A cysteine sits beside a tyrosine on a surface built mostly of strands and dotted with charged side chains. This is the binding site on our target, a YhcH/YjgK/YiaL family protein from the PVC group of bacteria, and facing it is a helical minibinder of 67 residues.

Target sequence: MILDTLENSARYESLNSRFAKAFAYLRTVDGTQPLGRFDLDGDHCFALVQTYDTKPMEKAKFEAHRKYIDVQFIYSGRETILWAPLVAMQEETMAYNEEKEAALWKLIPDVTPLHLSGGHFAILYPQDAHAPCIEWDKPEQVFKVVIKVAVE

Starting binder: MTKKEKLIKKIQKLAKKYDADHYVNGMVRRGGYEKAFENLDSTLYNLKKYADKEDFDELIEELKEIL

Folding the sequences together gives this model.
């Protein structure tokens, strides 16, 4: 797991052959992008442009992926992403589903809150279990881009 | 009821069952069913992740009948 600002993103570009492309796209985001999916390299690298209101912690659902790395970027608003190592997950609510490309678990007591605001990103690998969309202190509209980067 | 309103209300119902209605309710509150419809693809992508396949497939069939 990596938590940093977009200004510092160049230091991580050597970690995956498609990260330079992912961060180059994120540097163009100004809040005017249409919502939806945009392919950067077909199914190997694509952007999901989203907006929604954050939710209370008691509605948290932990998830993990196997085929993709998430680069979750907040353009505006404030979101908490709860983090724990995958090996710490306990009560599975959905076994890994190939079509959804995710597995799901219930909230656990020992989590690390990642507080993201405008200009912040998290890189979440398959071993990084996470519960996104959580409020800081109250519901808030976020404009978010998730880059899905195929694992190498 | 407009097609957009009927469609978004069905989405809200399923999303609430799966604690995923945060993807749609804020938009309806701020900009009505037109605004929520503009975000339809993103809302369905996220709902597909959480909803049981049977429920999601039923929703998709109901939406096709409306459209």
């Amino acid at each position: 797991m990596i938590l940093d600002t977009l200004e510092n993103s160049a230091r991580y570009e050597s970690l995956n052959s498609r990260f330079a492309k992912a961060f180059a796209y994120l540097r163009t985001v100004d809040g005017t992008q249409p919502l939806g999916r945009f392919d950067l390299d077909g199914d190997h690298c694509f952007a999901l442009v989203q907006t929604y209101d954050t939710k209370p912690m008691e509605k948290a659902k932990f998830e993990a992926h196997r085929k993709y790395i998430d680069v979750q970027f907040i353009y505006s608003g404030r979101e908490t992403i709860l983090w724990a190592p995958l090996v710490a997950m306990q009560e599975e609510t959905m076994a890994y589903n190939e079509e959804k490309e995710a597995a799901l678990w219930k909230l656990i007591p020992d989590v690390t809150p990642l507080h993201l605001s405008g200009g912040h990103f998290a890189i979440l690998y398959p071993q990084d279990a996470h519960a996104p969309c959580i409020e800081w202190d109250k519901p808030e509209q976020v404009f978010k881009v998730v880059i899905k980067v195929a694992v190498e | 009821m407009t097609k957009k309103e009927k469609l978004i209300k069905k989405i809200q119902k399923l999303a609430k069952k799966y604690d995923a209605d945060h993807y749609v309710n804020g938009m309806v509150r701020r900009g009505g069913y037109e605004k929520a419809f503009e975000n339809l693809d993103s809302t369905l992508y996220n709902l597909k992740k959480y909803a049981d396949k049977e429920d999601f497939d039923e929703l998709i069939e109901e939406l096709k009948e409306i459209l």

Every structure and every effect on binding here is computed by a prediction model, not measured. Substitutions are always in the binder, and each design is built on and compared with the best design so far, initially the starting sequence.

What happens with S to A at position 42 and D to G at position 52? S42, in helix 4, grazes target V49 and Q50, while the loop residue D52 brushes target K100.

Result: Predicted binding is about the same, and neither substitution is kept. A42 rests against target Q50, G52 makes no lasting contact, and binder K48 gains a hydrogen bond to the backbone of target E99.

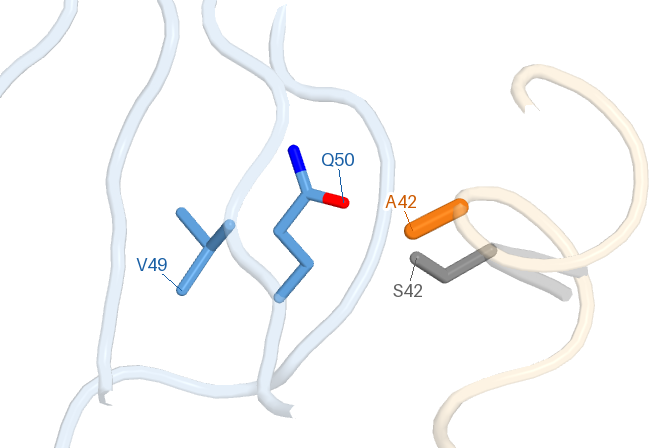
S to A at position 42 near target V49 and Q50, with the old side chain gray, the new one orange and target residues blue. Dashes in these pictures mark polar contacts in a single prediction; the description keeps to bonds found in a majority of the models.

How about R to H at position 30 with Y to N at position 50? R30, in helix 2, forms a salt bridge with target D53 and a hydrogen bond with Q141. Y50, in helix 4, lies against target K61 and L104 and hydrogen-bonds to E63.

Result: The pair is predicted to weaken binding greatly, and the model cannot place the binder reliably. Both new side chains are shorter and may fall short of their partners, but either could be responsible.

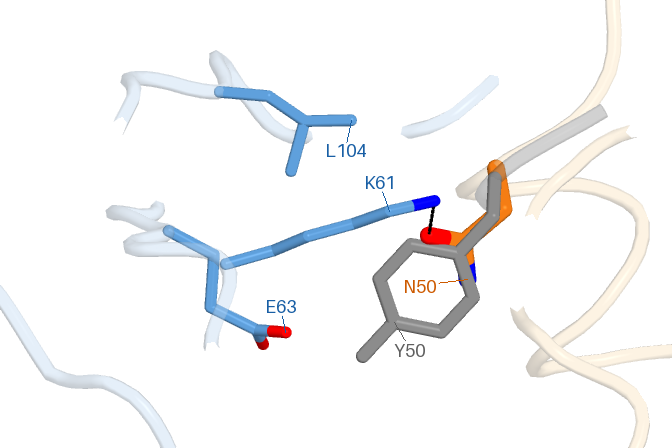
Y to N at position 50, with target K61, E63 and L104.

What do K to Y at position 48 and Y to W at position 50 do? K48, in helix 4, makes a salt bridge with target E99, and Y50 meets target K61, E63 and L104.

Result: The design scores about level with the start and is set aside. Y48 hydrogen-bonds to target E99, while W50 still covers target K61 and L104 without the bond to E63. A large ring may matter more here than that bond.

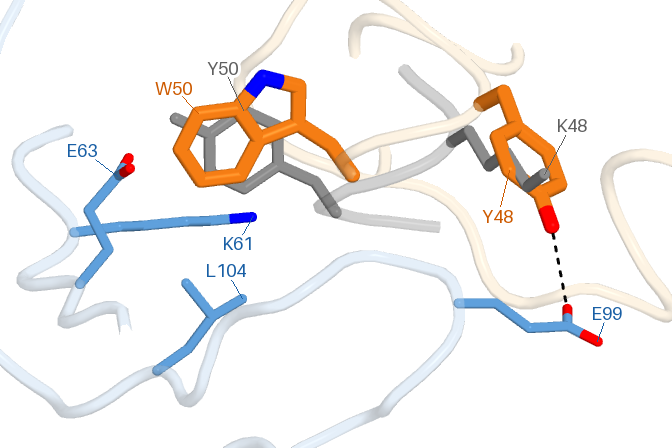
Y to W at position 50 and K to Y at position 48, with target K61, E63, E99 and L104.

What follows from Y to I at position 23 and K to Q at position 48? Y23, in helix 2, nestles against target Y52 and C133, and K48 pairs with target E99.

Result: By the model, this design is far less likely to bind, and no dependable arrangement emerges. Losing either the ring or the charge could contribute, although position 48 has already given up its charge once without evident cost.

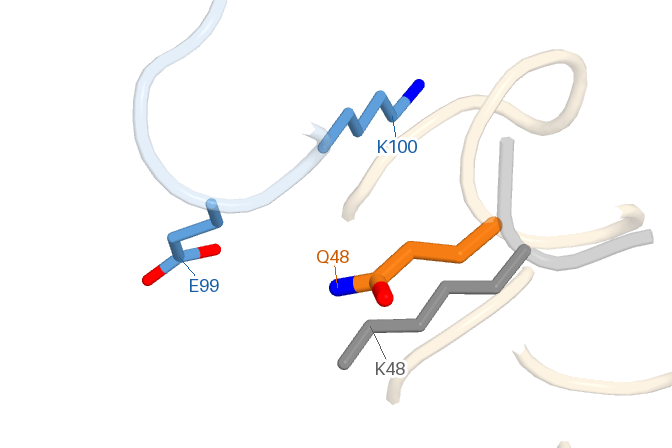
K to Q at position 48, with target E99 and K100.

And Y to L at position 23 with G to D at position 26? Y23 contacts target Y52 and C133, while G26, a turn further along, skims target D53.

Result: It scores far below the start, with the binder's placement uncertain. Leucine lacks tyrosine's flat face, and the new aspartate may be repelled by target D53, so there are two plausible causes.

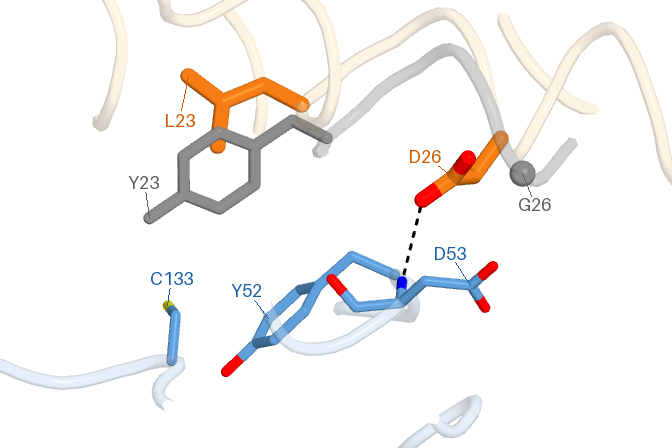
G to D at position 26 and Y to L at position 23, with target Y52, D53 and C133.

What comes of S to V at position 42 and K to I at position 49, both in helix 4? S42 lightly touches target V49 and Q50. K49 leans on target A102 and forms a salt bridge with E63.

Result: The pair is predicted to strengthen binding, making this the best design so far. V42 fits against target G36 and Q50, while I49 gives up the salt bridge and only grazes target M94, K100, A102 and L104. Valine may fill space that serine leaves open, but the credit cannot be divided.

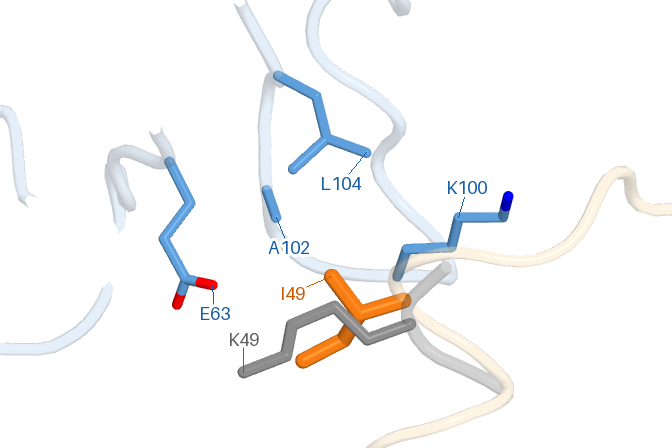
K to I at position 49, with target E63, K100, A102 and L104.

What does R to Y at position 29 do? R29, in helix 2, forms a salt bridge with target D53.

Result: Predicted binding hardly moves, so arginine stays. Y29 finds no stable partner, which suggests the bridge is dispensable, perhaps because binder R30 also pairs with target D53.

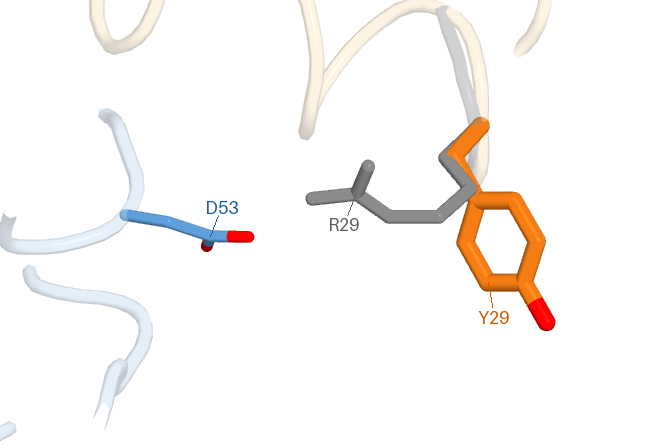
R to Y at position 29, with target D53.

How does D to E at position 41 fare? D41, in helix 4, has no consistent contact with the target.

Result: The design is more likely to bind, by the model, and becomes the best design so far. E41 lies against target R37 and hydrogen-bonds to its backbone. The charge is unchanged, so the gain probably comes from the reach of one extra methylene group.

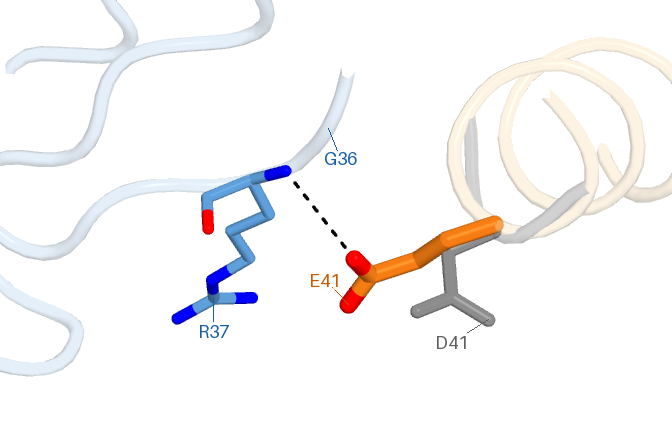
D to E at position 41, with target G36 and R37.

What about E to R at position 41 and Y to I at position 50? E41 holds the backbone of target R37, and Y50 contacts target K61, E63 and L104.

Result: This scores far below the best design so far. R41 still touches target R37 but brings like charges together. I50 retains only target K61, and binder Y18 loses its backbone hydrogen bond to that lysine. Repulsion and reduced packing may both contribute.

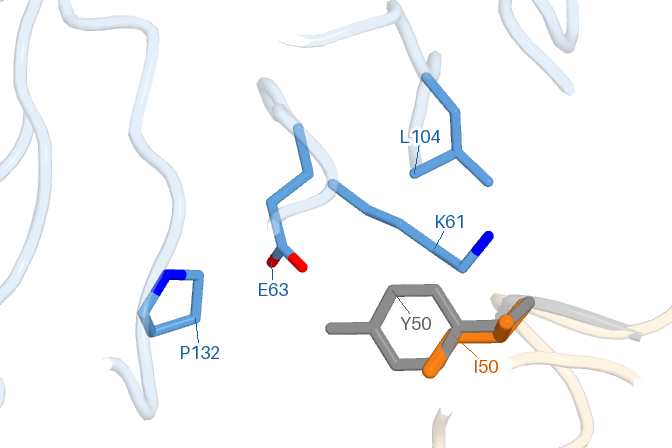
Y to I at position 50, with target K61, E63, L104 and P132.

What happens with D to Y at position 19 and Y to M at position 23? D19, in a loop, makes a backbone hydrogen bond to target K55 and rests on K59. Y23 sits against target Y52 and C133.

Result: Binding is predicted to weaken sharply. Y19 keeps the old contacts and adds target K61, which binder Y50 no longer lies against. M23 only brushes target T51, Y52 and C133. The missing ring is again a suspect, though the shift around target K61 may matter too.

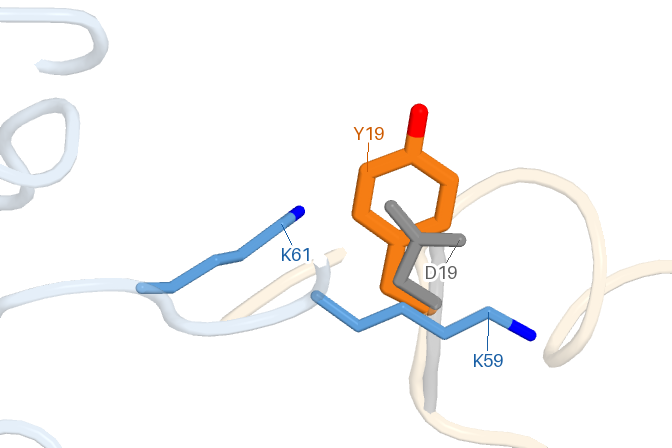
D to Y at position 19, with target K59 and K61.

How do K to Y at position 48 and Y to F at position 50 play out? K48 now only skims target E99 and K100, while Y50 covers target K61 and L104 and hydrogen-bonds to E63.

Result: The model finds this design less likely to bind. F50 keeps the packing but lacks the hydroxyl for the bond. Binder Y48 and I49 gain backbone hydrogen bonds to target K100, yet binder Y45 parts from target F46, and binder K53 loses its salt bridge with target E99. Since the tryptophan design also loses the bond at position 50, the missing hydroxyl may be only part of the explanation.

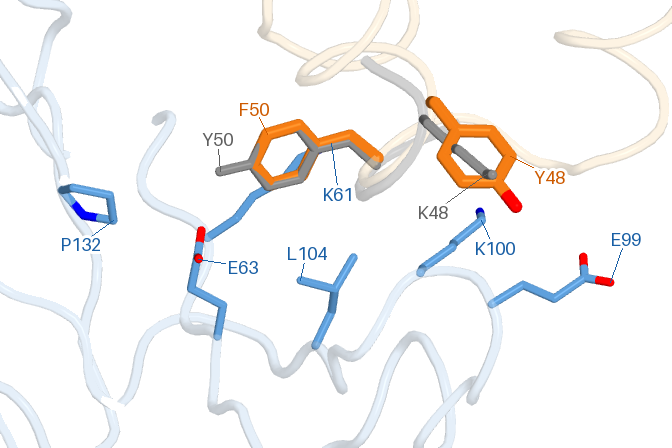
Y to F at position 50 and K to Y at position 48, with target K61, E63, E99, K100 and L104.

What of Y to I at position 23 with I to A at position 49? Y23 presses on target Y52 and C133, and I49 has glancing contact with target M94, K100, A102 and L104.

Result: The design scores far below the best design so far. I23 merely grazes target T51 and Y52, and A49 remains loosely engaged. Binder D19 loses target K55 and K59, and binder E41 loses its bond to target R37, suggesting that the interface loosens well beyond the substitutions.

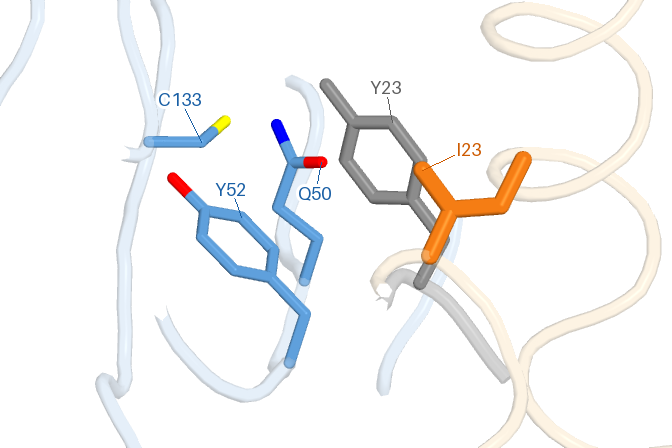
Y to I at position 23, with target Q50, Y52 and C133.

What do E to K at position 38 and E to D at position 41 bring? E38, in helix 3, brushes target L35, and E41 bonds to the backbone of target R37.

Result: Together they are predicted to weaken binding greatly. Neither new residue holds a contact, and binder M27, Y45 and N46 lose target T51, F46 and Q50, respectively. Aspartate again seems too short, and the charge reversal at 38 may add to the cost.

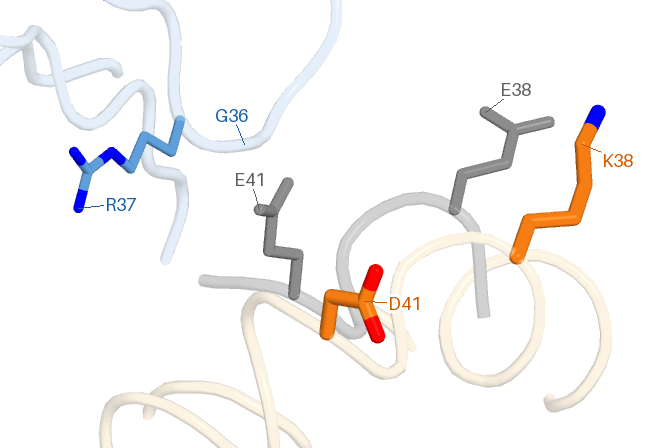
E to D at position 41 and E to K at position 38, with target G36 and R37.

What if E to D at position 41 comes with I to W at position 49? E41 engages target R37, while I49 sits lightly by target M94, K100, A102 and L104.

Result: Binding is much less likely, by the model, which settles on no reliable complex. Shortening residue 41 probably hurts, and tryptophan may be too bulky at 49.

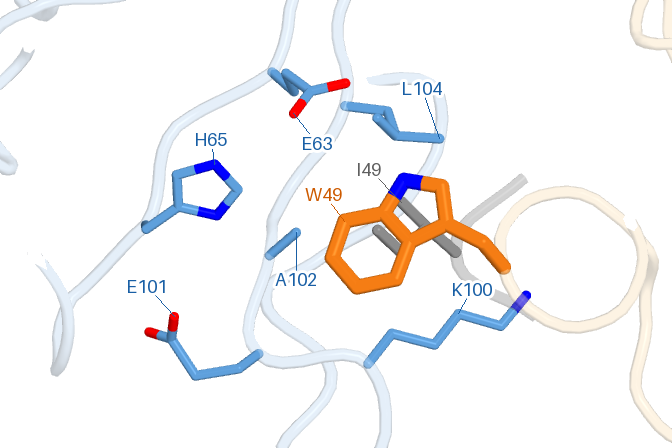
I to W at position 49, with target E63, K100, A102 and L104.

And H to E at position 22 with I to W at position 49? H22, in helix 2, tucks against target Y52, K55 and C133, and I49 skims the patch around target A102.

Result: It scores far below the best design so far, leaving no trustworthy contacts to inspect. Glutamate may be a poor stand-in for the histidine ring, but the tryptophan could equally be to blame.

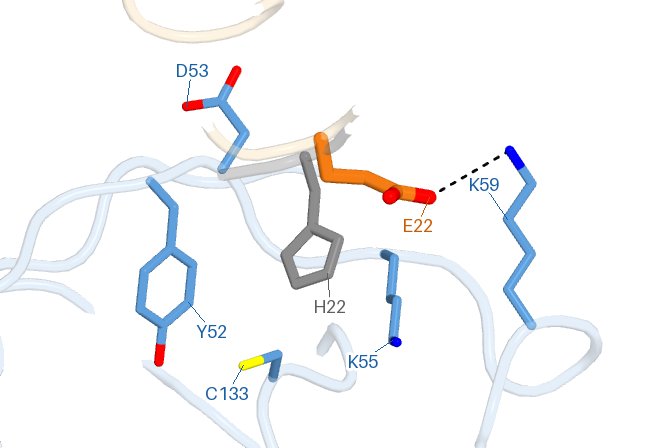
H to E at position 22, with target Y52, D53, K55, K59 and C133.

What does I to L at position 11 change? I11, in helix 1, makes no sustained contact with the target.

Result: Predicted binding is essentially unchanged, and the substitution is not kept. L11 does not engage the target either, consistent with a mild swap outside the interface.

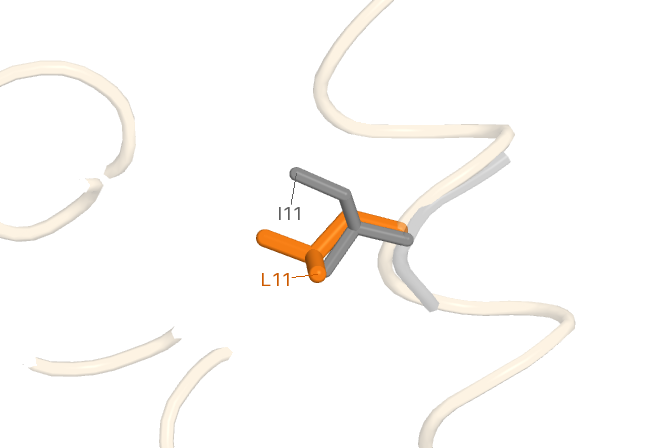
I to L at position 11, with no target residue near enough to draw.

How about L to F at position 7 together with I to L at position 11? Both old residues are in helix 1, and neither holds on to the target.

Result: The pair is predicted to strengthen binding, and both substitutions are kept. Neither new residue has a lasting target contact, but binder D19 gains target K61 while binder M27 loses target T51. Since L11 alone is neutral, the gain points to F7, by itself or with L11. The contacts do not clearly explain it, though altered packing within the binder is one possibility.

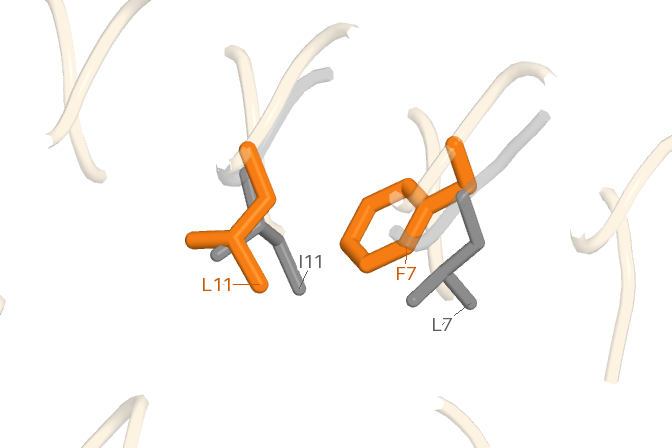
L to F at position 7 and I to L at position 11, with no target residue near enough to draw.

That design is the best overall and scores far above the start, with a confidently predicted interface. It carries L to F at position 7, I to L at position 11, D to E at position 41, S to V at position 42 and K to I at position 49.

Final binder: MTKKEKFIKKLQKLAKKYDADHYVNGMVRRGGYEKAFENLEVTLYNLKIYADKEDFDELIEELKEIL

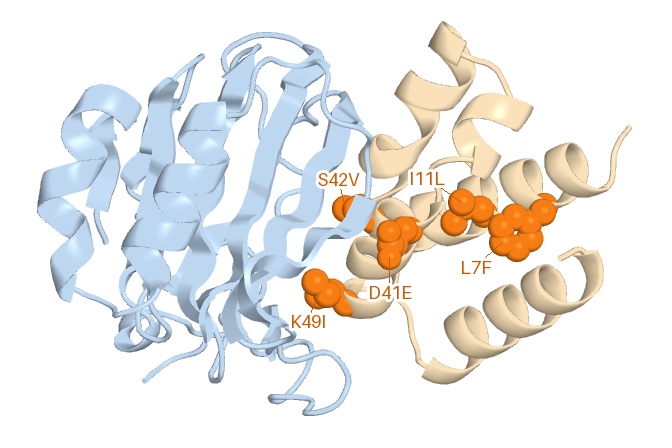
The final complex, with the target pale blue, the binder pale orange and side chains that differ from the start as orange spheres.

So what does this target want? On the binder's helix 2, the predictions favor keeping H22 and Y23 against target Y52 and C133, and R30 against target D53 and Q141, while R29 appears replaceable. Every design lacking Y23 scores far lower, though each carries a second substitution.

On helix 4, they favor a glutamate at 41, long enough to reach the backbone of target R37, and valine at 42 paired with isoleucine at 49. Position 50 seems to need a large aromatic over target K61 and L104, with tyrosine retained and tryptophan apparently tolerated. Away from the interface, binder F7 with L11 is predicted to help.

With the caution that paired substitutions share the blame, the predictions argue against non-aromatic side chains at 23 and 50, aspartate or arginine at 41, tryptophan at 49, and new acidic residues at 22 or 26, near target D53.